Client: The target is a DUF370 domain-containing protein from Chloroflexota: MDQLWLGYDGLTVRYADVAVILHYHPSLDARIIRAYGRVPTNVRTIVVTGEGVYLPSSWSIDHLRQRLRYWRGARA

The starting binder is an antibody Fv: VH: QVQLVESGGGVVQPGRSLRLSCAASGFTFRILEMHWVRQAPGKGLEWVAVIYPYSNSPSYIESVKGRFTISRDNSKNTLYLQMNSLRVEDTAVYYCALDGFTSKYSLFNWGQGTLVTVSS VL: DVVMTQSPLSLAVTLGQPASISCRSTQSLVDSDGDIYLNWFQQRPGQSPRRLIYKGSKRASGVPDRFSGSESGTDFTLKISRVEAEDVGLYYCMQGLKNPITFGQGTKVEIK

Structure prediction before any mutation:
Amino acid sequence: MDQLWLGYDGLTVRYADVAVILHYHPSLDARIIRAYGRVPTNVRTIVVTGEGVYLPSSWSIDHLRQRLRYWRGARA
Amino acid sequence: QVQLVESGGGVVQPGRSLRLSCAASGFTFRILEMHWVRQAPGKGLEWVAVIYPYSNSPSYIESVKGRFTISRDNSKNTLYLQMNSLRVEDTAVYYCALDGFTSKYSLFNWGQGTLVTVSS
Amino acid sequence: DVVMTQSPLSLAVTLGQPASISCRSTQSLVDSDGDIYLNWFQQRPGQSPRRLIYKGSKRASGVPDRFSGSESGTDFTLKISRVEAEDVGLYYCMQGLKNPITFGQGTKVEIK
């Protein structure tokens, strides 16, 4: 509803806080660790918040974009 | 103007408990990882624990697992260390430390420390 | 665990002369981003630690240019080109790549 689940236990982000969605790349591992404490298995996507926090997601980039578009439309 | 101020240290007998606090200001506390590091009198630095902003799985050194609990209250900008079943070897100055966004563990800001003495 | 080994553990230096502290890691501290996760800290008597060097060789803000860090593989060196009275204290290397975070044993620097 107000929270987007990123596919890992306990890991959610407010839809309003999502600034950028990126494909996963190993060069981002250090940033993931600083937010989440580890690089979980099967990371496909990185969600970047407006405050510059890098969060891992097991969802595809298309899936997350679709969820974000749906949330934005539901608020219209 | 980053400030970290520890409190809650004191003298206690083995087996007892203490809770340390670290008051933080001058930065966005809720999005940053926070650490505890200790230093026994006349000894070197020893990392104790870390808590991450987006995980409910903190990490500890092995010798304190099951006895110490790191936690945070983002509404109060405060970091905590609950220390149970204290042992003489836990005697140390305890520092809280902040790490930045862009580097792996650099511990670039430290508090002044709070002394915990465990003795019979 | 990554073990960090410093040498010497104690160093007496004549004022104005150079000092050199070595630190060895049991594992590479280079991550997939190409950065080196080795830091140096200074702890003056009665004070909390402060960061001198990060990423192996970069000086932290406000640190005099007489301090420098260098690396070769898993061997790291902190150099003070001309030791001053305020440089007395303890110096620690720290690896920040893997949990648990680990420090060297510390090197006590004194003026003789």

Where does it sit?

Consultant: It covers a helical stretch of the target, from Pro26 to Tyr36, and a neighbouring patch of strands and loops that includes Leu11, Glu51, Val53 and Leu55. Numbering is sequential along each chain. All structures and binding effects here are computed, not measured.

Client: What does heavy-chain S57N + light-chain D33E do?

Consultant: Heavy-chain Ser57 has no lasting target contact, and light-chain Asp33 only grazes the target's Ser27 and Ala30. The pair is predicted to boost binding, and this mutant becomes the template for further mutations. The new Glu33 lies against target Arg31 and forms a salt bridge, while Asn57 just brushes target Arg38. Glutamate's extra reach is a plausible reason, though this mutant cannot separate the two changes.

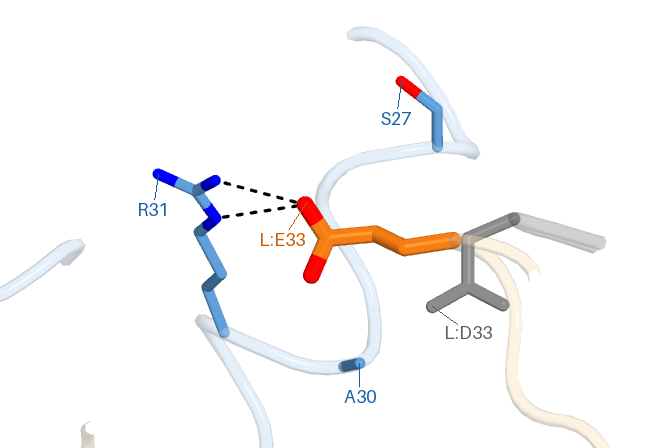
Light-chain D33E is shown near Ser27, Ala30 and Arg31, with the old side chain gray, the new one orange and target residues blue. Each close-up shows one of several predicted models, with close polar atoms joined by dashes; a bond that most other predictions lack is treated as absent in the text.

Client: And heavy-chain F101N?

Consultant: Phe101, in CDR-H3, rests against target Arg34 and hydrogen-bonds to it through the backbone. Predicted affinity rises, so the template takes the mutation. Asn101 still touches Arg34, without that hydrogen bond. The contacts don't explain the gain, though a smaller polar residue may suit this charged neighbourhood.

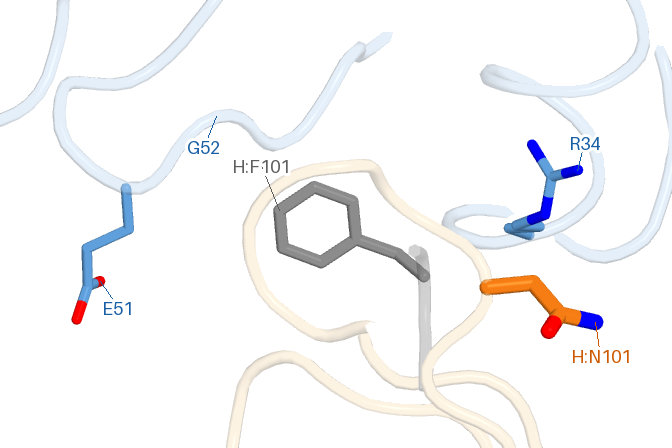
Heavy-chain F101N is shown with target Arg34, Glu51 and Gly52.

Client: What about heavy-chain Y54F?

Consultant: Tyr54, in CDR-H2, nestles among target Leu11, Ala35, Val53 and Leu55, and its backbone hydrogen-bonds to that of Ala35. Removing its hydroxyl is expected to hurt, so tyrosine stays. Phenylalanine keeps all those contacts, which leaves the loss unexplained.

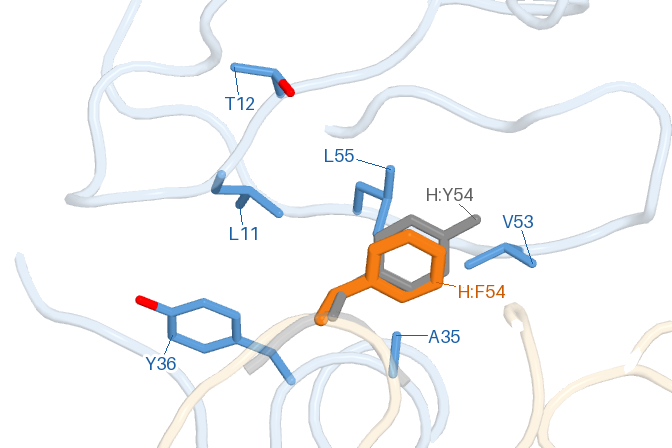
Heavy-chain Y54F is shown with target Leu11, Ala35, Val53 and Leu55.

Client: What if light-chain E33D restores the aspartate?

Consultant: Glu33, in CDR-L1, holds the salt bridge to target Arg31. Predicted affinity falls sharply, and the template keeps glutamate. Asp33 merely skims target Ser27, and neighbouring light-chain Ser32 trades its hydrogen bonds to the target backbone at Ser27 and Ala30 for one at Pro26. The longer side chain probably both reaches Arg31 more easily and helps seat the loop.

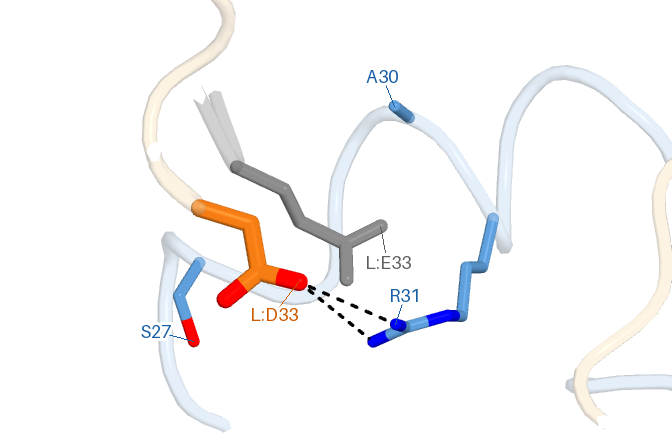
Light-chain E33D is shown with target Ser27, Ala30 and Arg31.

Client: How does heavy-chain Y105I fare?

Consultant: Tyr105 makes only glancing contact with target Glu51. Predicted binding is essentially unchanged, and so the template stands. Isoleucine finds no steady partner, suggesting that this position contributes little.

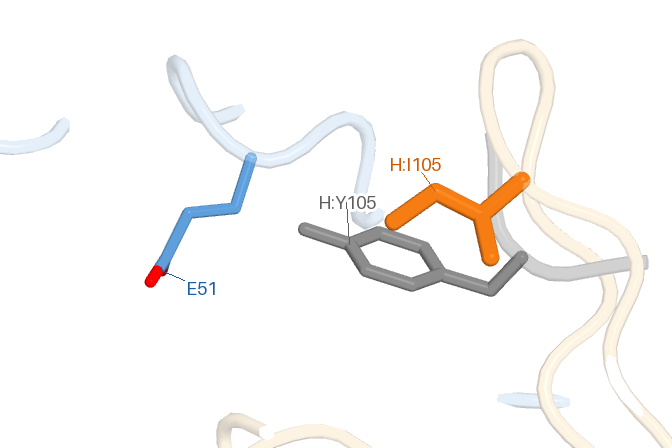
Heavy-chain Y105I is shown with target Glu51.

Client: And heavy-chain S55L?

Consultant: Ser55 sits against target Tyr36 and hydrogen-bonds to its backbone. Leucine is predicted to diminish binding greatly and is dropped. The mutant cannot be placed reliably on the target, so its contacts are unknown. A bulkier side chain with no hydroxyl probably fits poorly so near the target backbone.

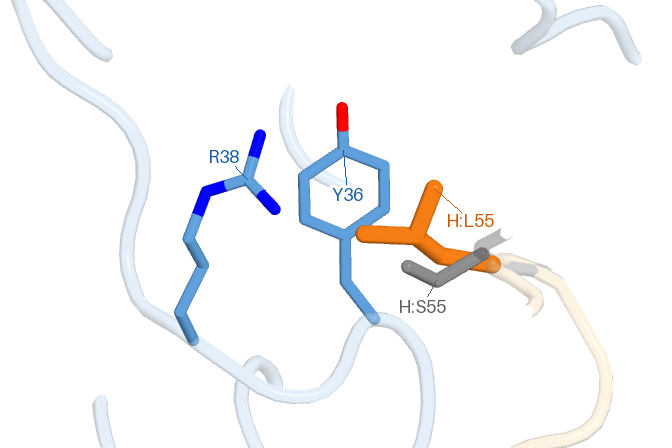
Heavy-chain S55L is shown with target Tyr36 and Arg38.

Client: What happens with heavy-chain I31V?

Consultant: Ile31, in CDR-H1, leans on target Glu51 and Val53. The mutation is expected to hurt badly, so isoleucine remains. Valine touches the same residues, while heavy-chain Arg30 gains a salt bridge to target Asp17 and heavy-chain Thr102 meets target Gly52. None of this explains the drop, although the shorter side chain may fill the space less snugly.

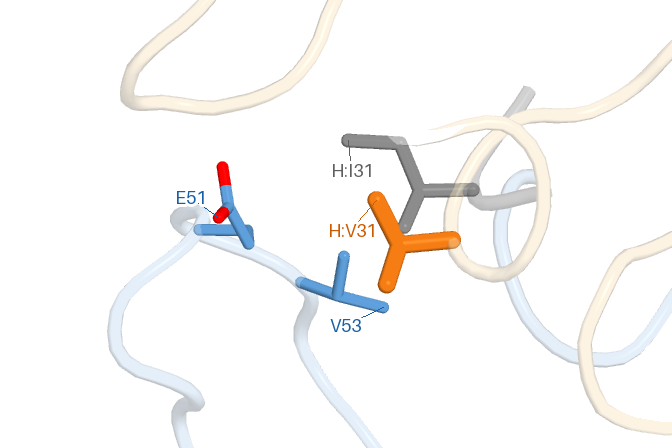
Heavy-chain I31V is shown with target Glu51 and Val53.

Client: What about light-chain Y37E?

Consultant: Tyr37, in CDR-L1, lightly brushes target Ala30 and Arg34. Glutamate is expected to help and joins the template. It forms a salt bridge with Arg34, while light-chain Ser32 now touches target Asp29 and hydrogen-bonds to its backbone. The likely benefit is a complementary charge in place of a scarcely engaged ring.

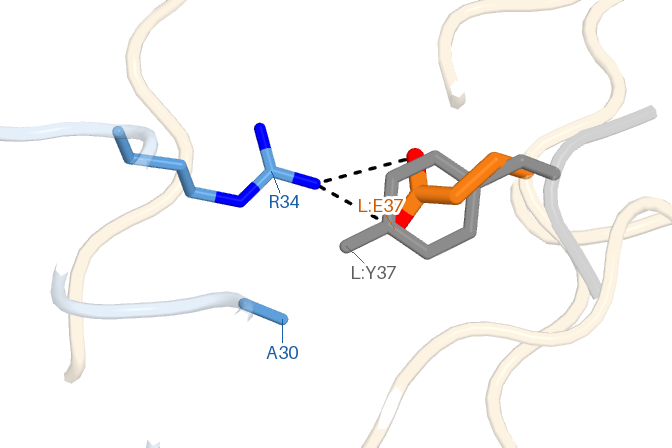
Light-chain Y37E is shown with target Ala30 and Arg34.

Client: And heavy-chain N101H?

Consultant: Asn101 lies against target Arg34. Predicted affinity holds about level, and asparagine stays. Histidine makes the same contact, so either polar residue seems to serve.

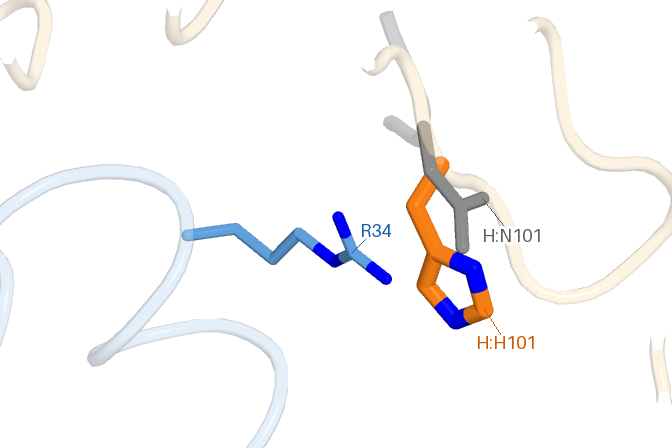
Heavy-chain N101H is shown with target Arg34.

Client: What does heavy-chain P53Y+Y54P do?

Consultant: Pro53 touches target Ala35, and Tyr54 covers the hydrophobic patch while bonding to the Ala35 backbone. Swapping them is predicted to diminish binding severely, so the template is unchanged. No dependable pose emerges. Proline at 54 lacks both the aromatic ring and a backbone NH, and moving it may reshape the loop, but neither mutation can be blamed alone.

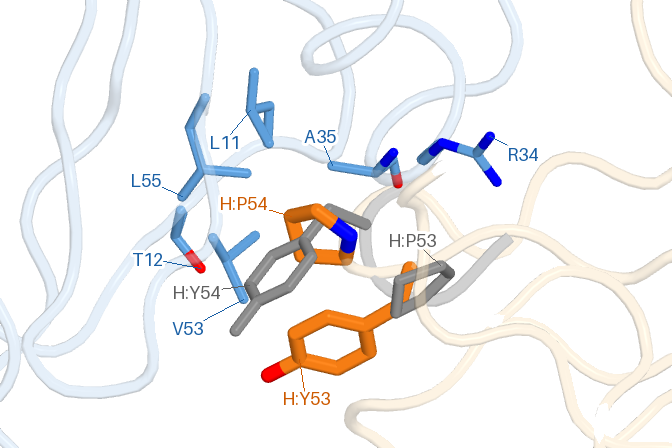
Heavy-chain P53Y+Y54P is laid onto the template's pose near target Leu11, Ala35, Val53 and Leu55.

Client: How does heavy-chain Y54F behave in the current template?

Consultant: Tyr54 still contacts target Leu11, Ala35, Val53 and Leu55. This time predicted binding hardly moves, and tyrosine is retained. Phenylalanine again preserves the contacts and the backbone bond. The ring appears to do most of the work, though removing the hydroxyl gains nothing in either background.

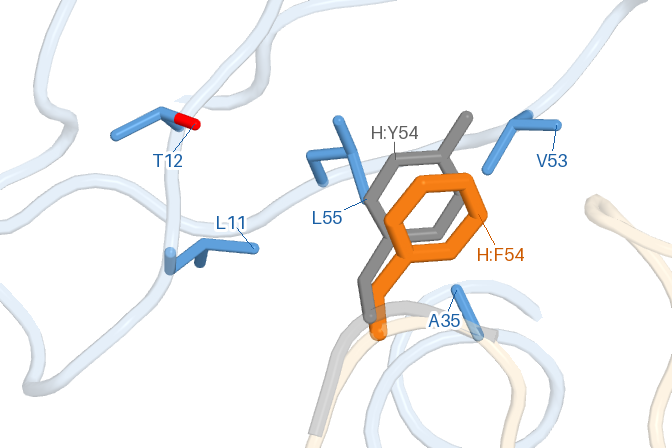
Heavy-chain Y54F is shown with target Leu11, Thr12, Ala35, Val53 and Leu55.

Client: And heavy-chain P53W+N101Y?

Consultant: Pro53 meets target Ala35, and Asn101 meets target Arg34. Predicted affinity falls steeply, and neither mutation is kept. The mutant's position on the target is too uncertain to give contacts. The large rings may crowd the helix, but their separate effects are unknown.

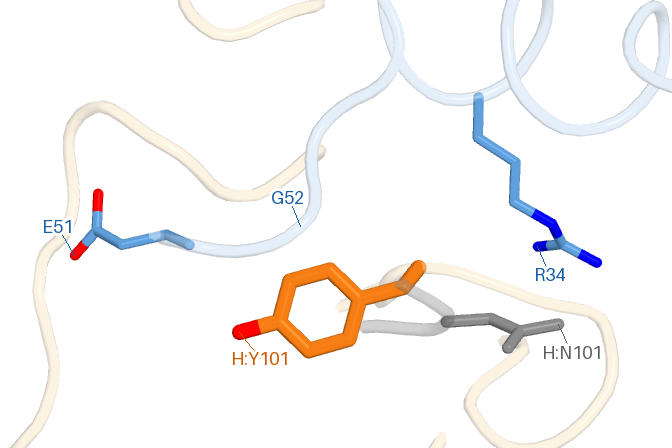
Heavy-chain N101Y is laid onto the template's pose near target Arg34, Glu51 and Gly52.

Client: What about heavy-chain P53I alone?

Consultant: This replaces only the proline resting on target Ala35. It is expected to hurt greatly, so proline stays. Isoleucine makes no sustained target contact, and heavy-chain Ile31 loses target Val53, although heavy-chain Ser106 gains a hydrogen bond to target Arg34. Proline's compact, rigid ring probably holds CDR-H2 in a shape that fits the site.

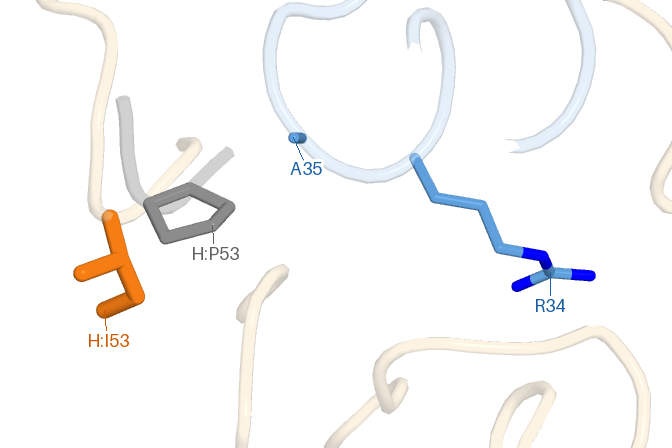
Heavy-chain P53I is shown with target Arg34 and Ala35.

Client: How does heavy-chain E33Q + light-chain N99V fare?

Consultant: In this template heavy-chain Glu33 only grazes target Arg34, and light-chain Asn99 has no regular target contact. The predicted effect is neutral, and neither is adopted. Gln33 lies against Arg34 and hydrogen-bonds to its backbone, while Val99 remains unengaged. The lost charge may be dispensable because heavy-chain Asp99 and light-chain Glu37 already pair with that arginine.

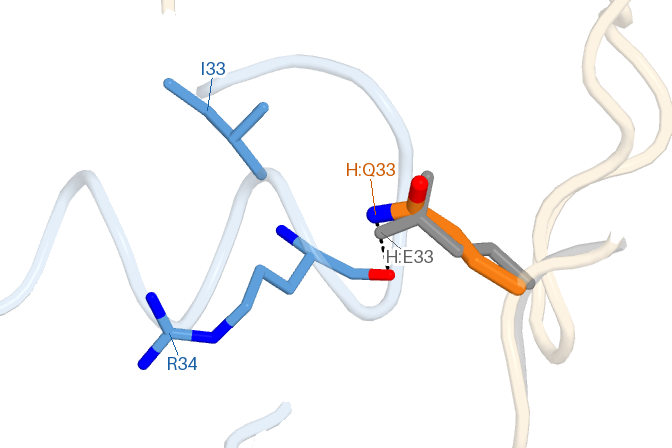
Heavy-chain E33Q is shown with target Ile33 and Arg34.

Client: And heavy-chain S55M?

Consultant: Ser55 touches target Tyr36 and bonds to its backbone. Methionine is predicted to diminish binding and is set aside. It keeps the contact but loses the hydrogen bond. Together with the leucine result, this points to a need for a small hydrogen-bonding side chain.

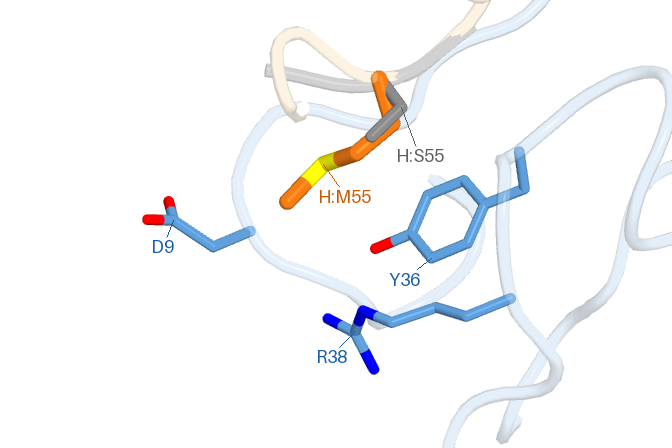
Heavy-chain S55M is shown with target Asp9, Tyr36 and Arg38.

Client: What happens with heavy-chain Y52M + light-chain E33D?

Consultant: Heavy-chain Tyr52 rests on target Tyr36 and Gly37, and light-chain Glu33 pairs with target Arg31. Predicted affinity falls a long way, so the template stands. Met52 keeps those contacts and adds target Arg34, while Asp33 retains the salt bridge but no longer lies closely against Arg31. Given its earlier result alone, E33D probably contributes, and the effect of Y52M is unresolved.

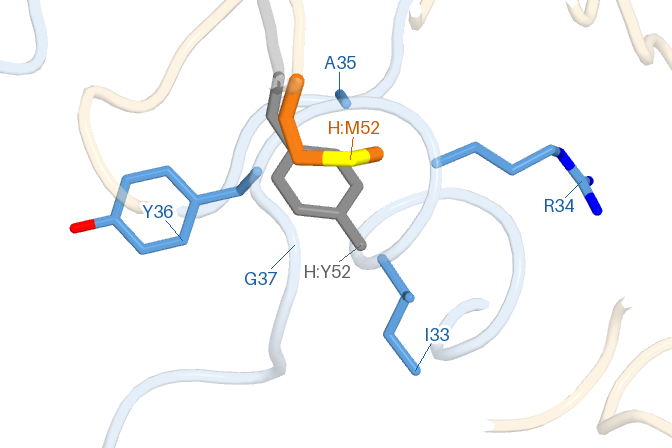
Heavy-chain Y52M is shown with target Arg34, Tyr36 and Gly37.

Client: What about heavy-chain K104R?

Consultant: Lys104, in CDR-H3, hydrogen-bonds to the backbone of target Gly50. Binding is expected to stay much the same, and lysine remains. Arginine makes no persistent contact, which suggests that the bond matters little.

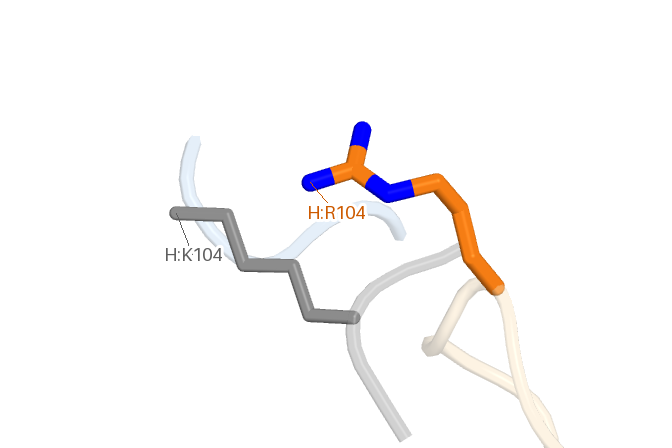
Heavy-chain K104R is shown with the template laid onto the mutant's pose and no target residue close enough to draw.

Client: And light-chain S32L?

Consultant: Ser32 touches target Ser27 and Asp29 and hydrogen-bonds to the target backbone at Ser27, Asp29 and Ala30. Leucine is expected to hurt and is not carried forward. It keeps only the contact with Ser27, while heavy-chain Tyr52 picks up target Ile33 and Arg34. Those gains apparently cannot replace the lost hydrogen bonds.

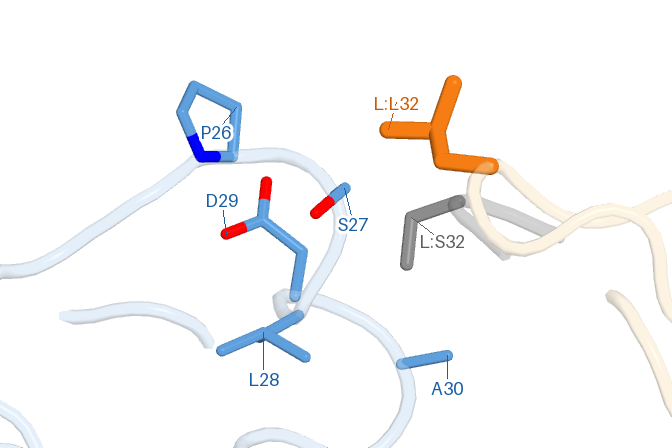
Light-chain S32L is shown with target Pro26 through Ala30.

Client: Which design comes out best?

Consultant: The template with heavy-chain S57N+F101N and light-chain D33E+Y37E is predicted to bind far better than the start, and its interface is modelled with confidence. Its sequence is: VH: QVQLVESGGGVVQPGRSLRLSCAASGFTFRILEMHWVRQAPGKGLEWVAVIYPYSNNPSYIESVKGRFTISRDNSKNTLYLQMNSLRVEDTAVYYCALDGNTSKYSLFNWGQGTLVTVSS VL: DVVMTQSPLSLAVTLGQPASISCRSTQSLVDSEGDIELNWFQQRPGQSPRRLIYKGSKRASGVPDRFSGSESGTDFTLKISRVEAEDVGLYYCMQGLKNPITFGQGTKVEIK

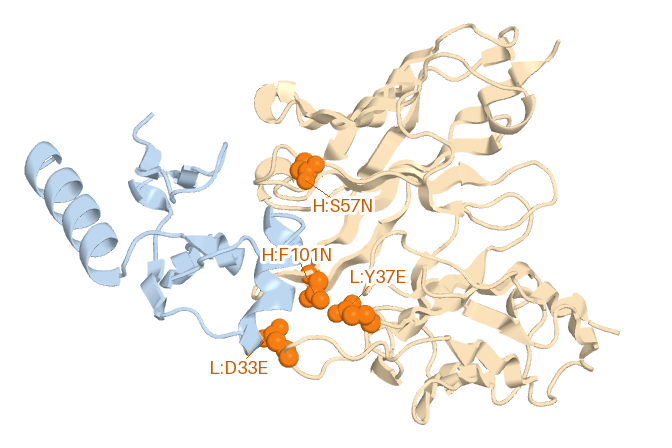
The whole final complex is shown with the target pale blue, the binder pale orange and side chains that differ from the start as orange spheres.

Client: So what does this target want from a binder?

Consultant: The predictions favor acidic partners for the arginines on its helix: light-chain Glu33 for target Arg31, and light-chain Glu37 alongside heavy-chain Asp99 for target Arg34. Next to Arg34, heavy-chain position 101 does well with polar asparagine or histidine. Where the binder meets the target backbone, the predictions favor small hydrogen-bonding serines, at light-chain 32 and heavy-chain 55. The hydrophobic surface around target Ala35 and Val53 is best served, among the variants tried, by heavy-chain Ile31, a rigid Pro53 and an aromatic ring at 54, preferably tyrosine.

They argue against shortening light-chain Glu33 or heavy-chain Ile31, replacing that proline, or putting bulky hydrophobic residues in place of either serine. Heavy-chain positions 33, 104 and 105 and light-chain 99 look more tolerant, though the changes tried there bring no predicted gain.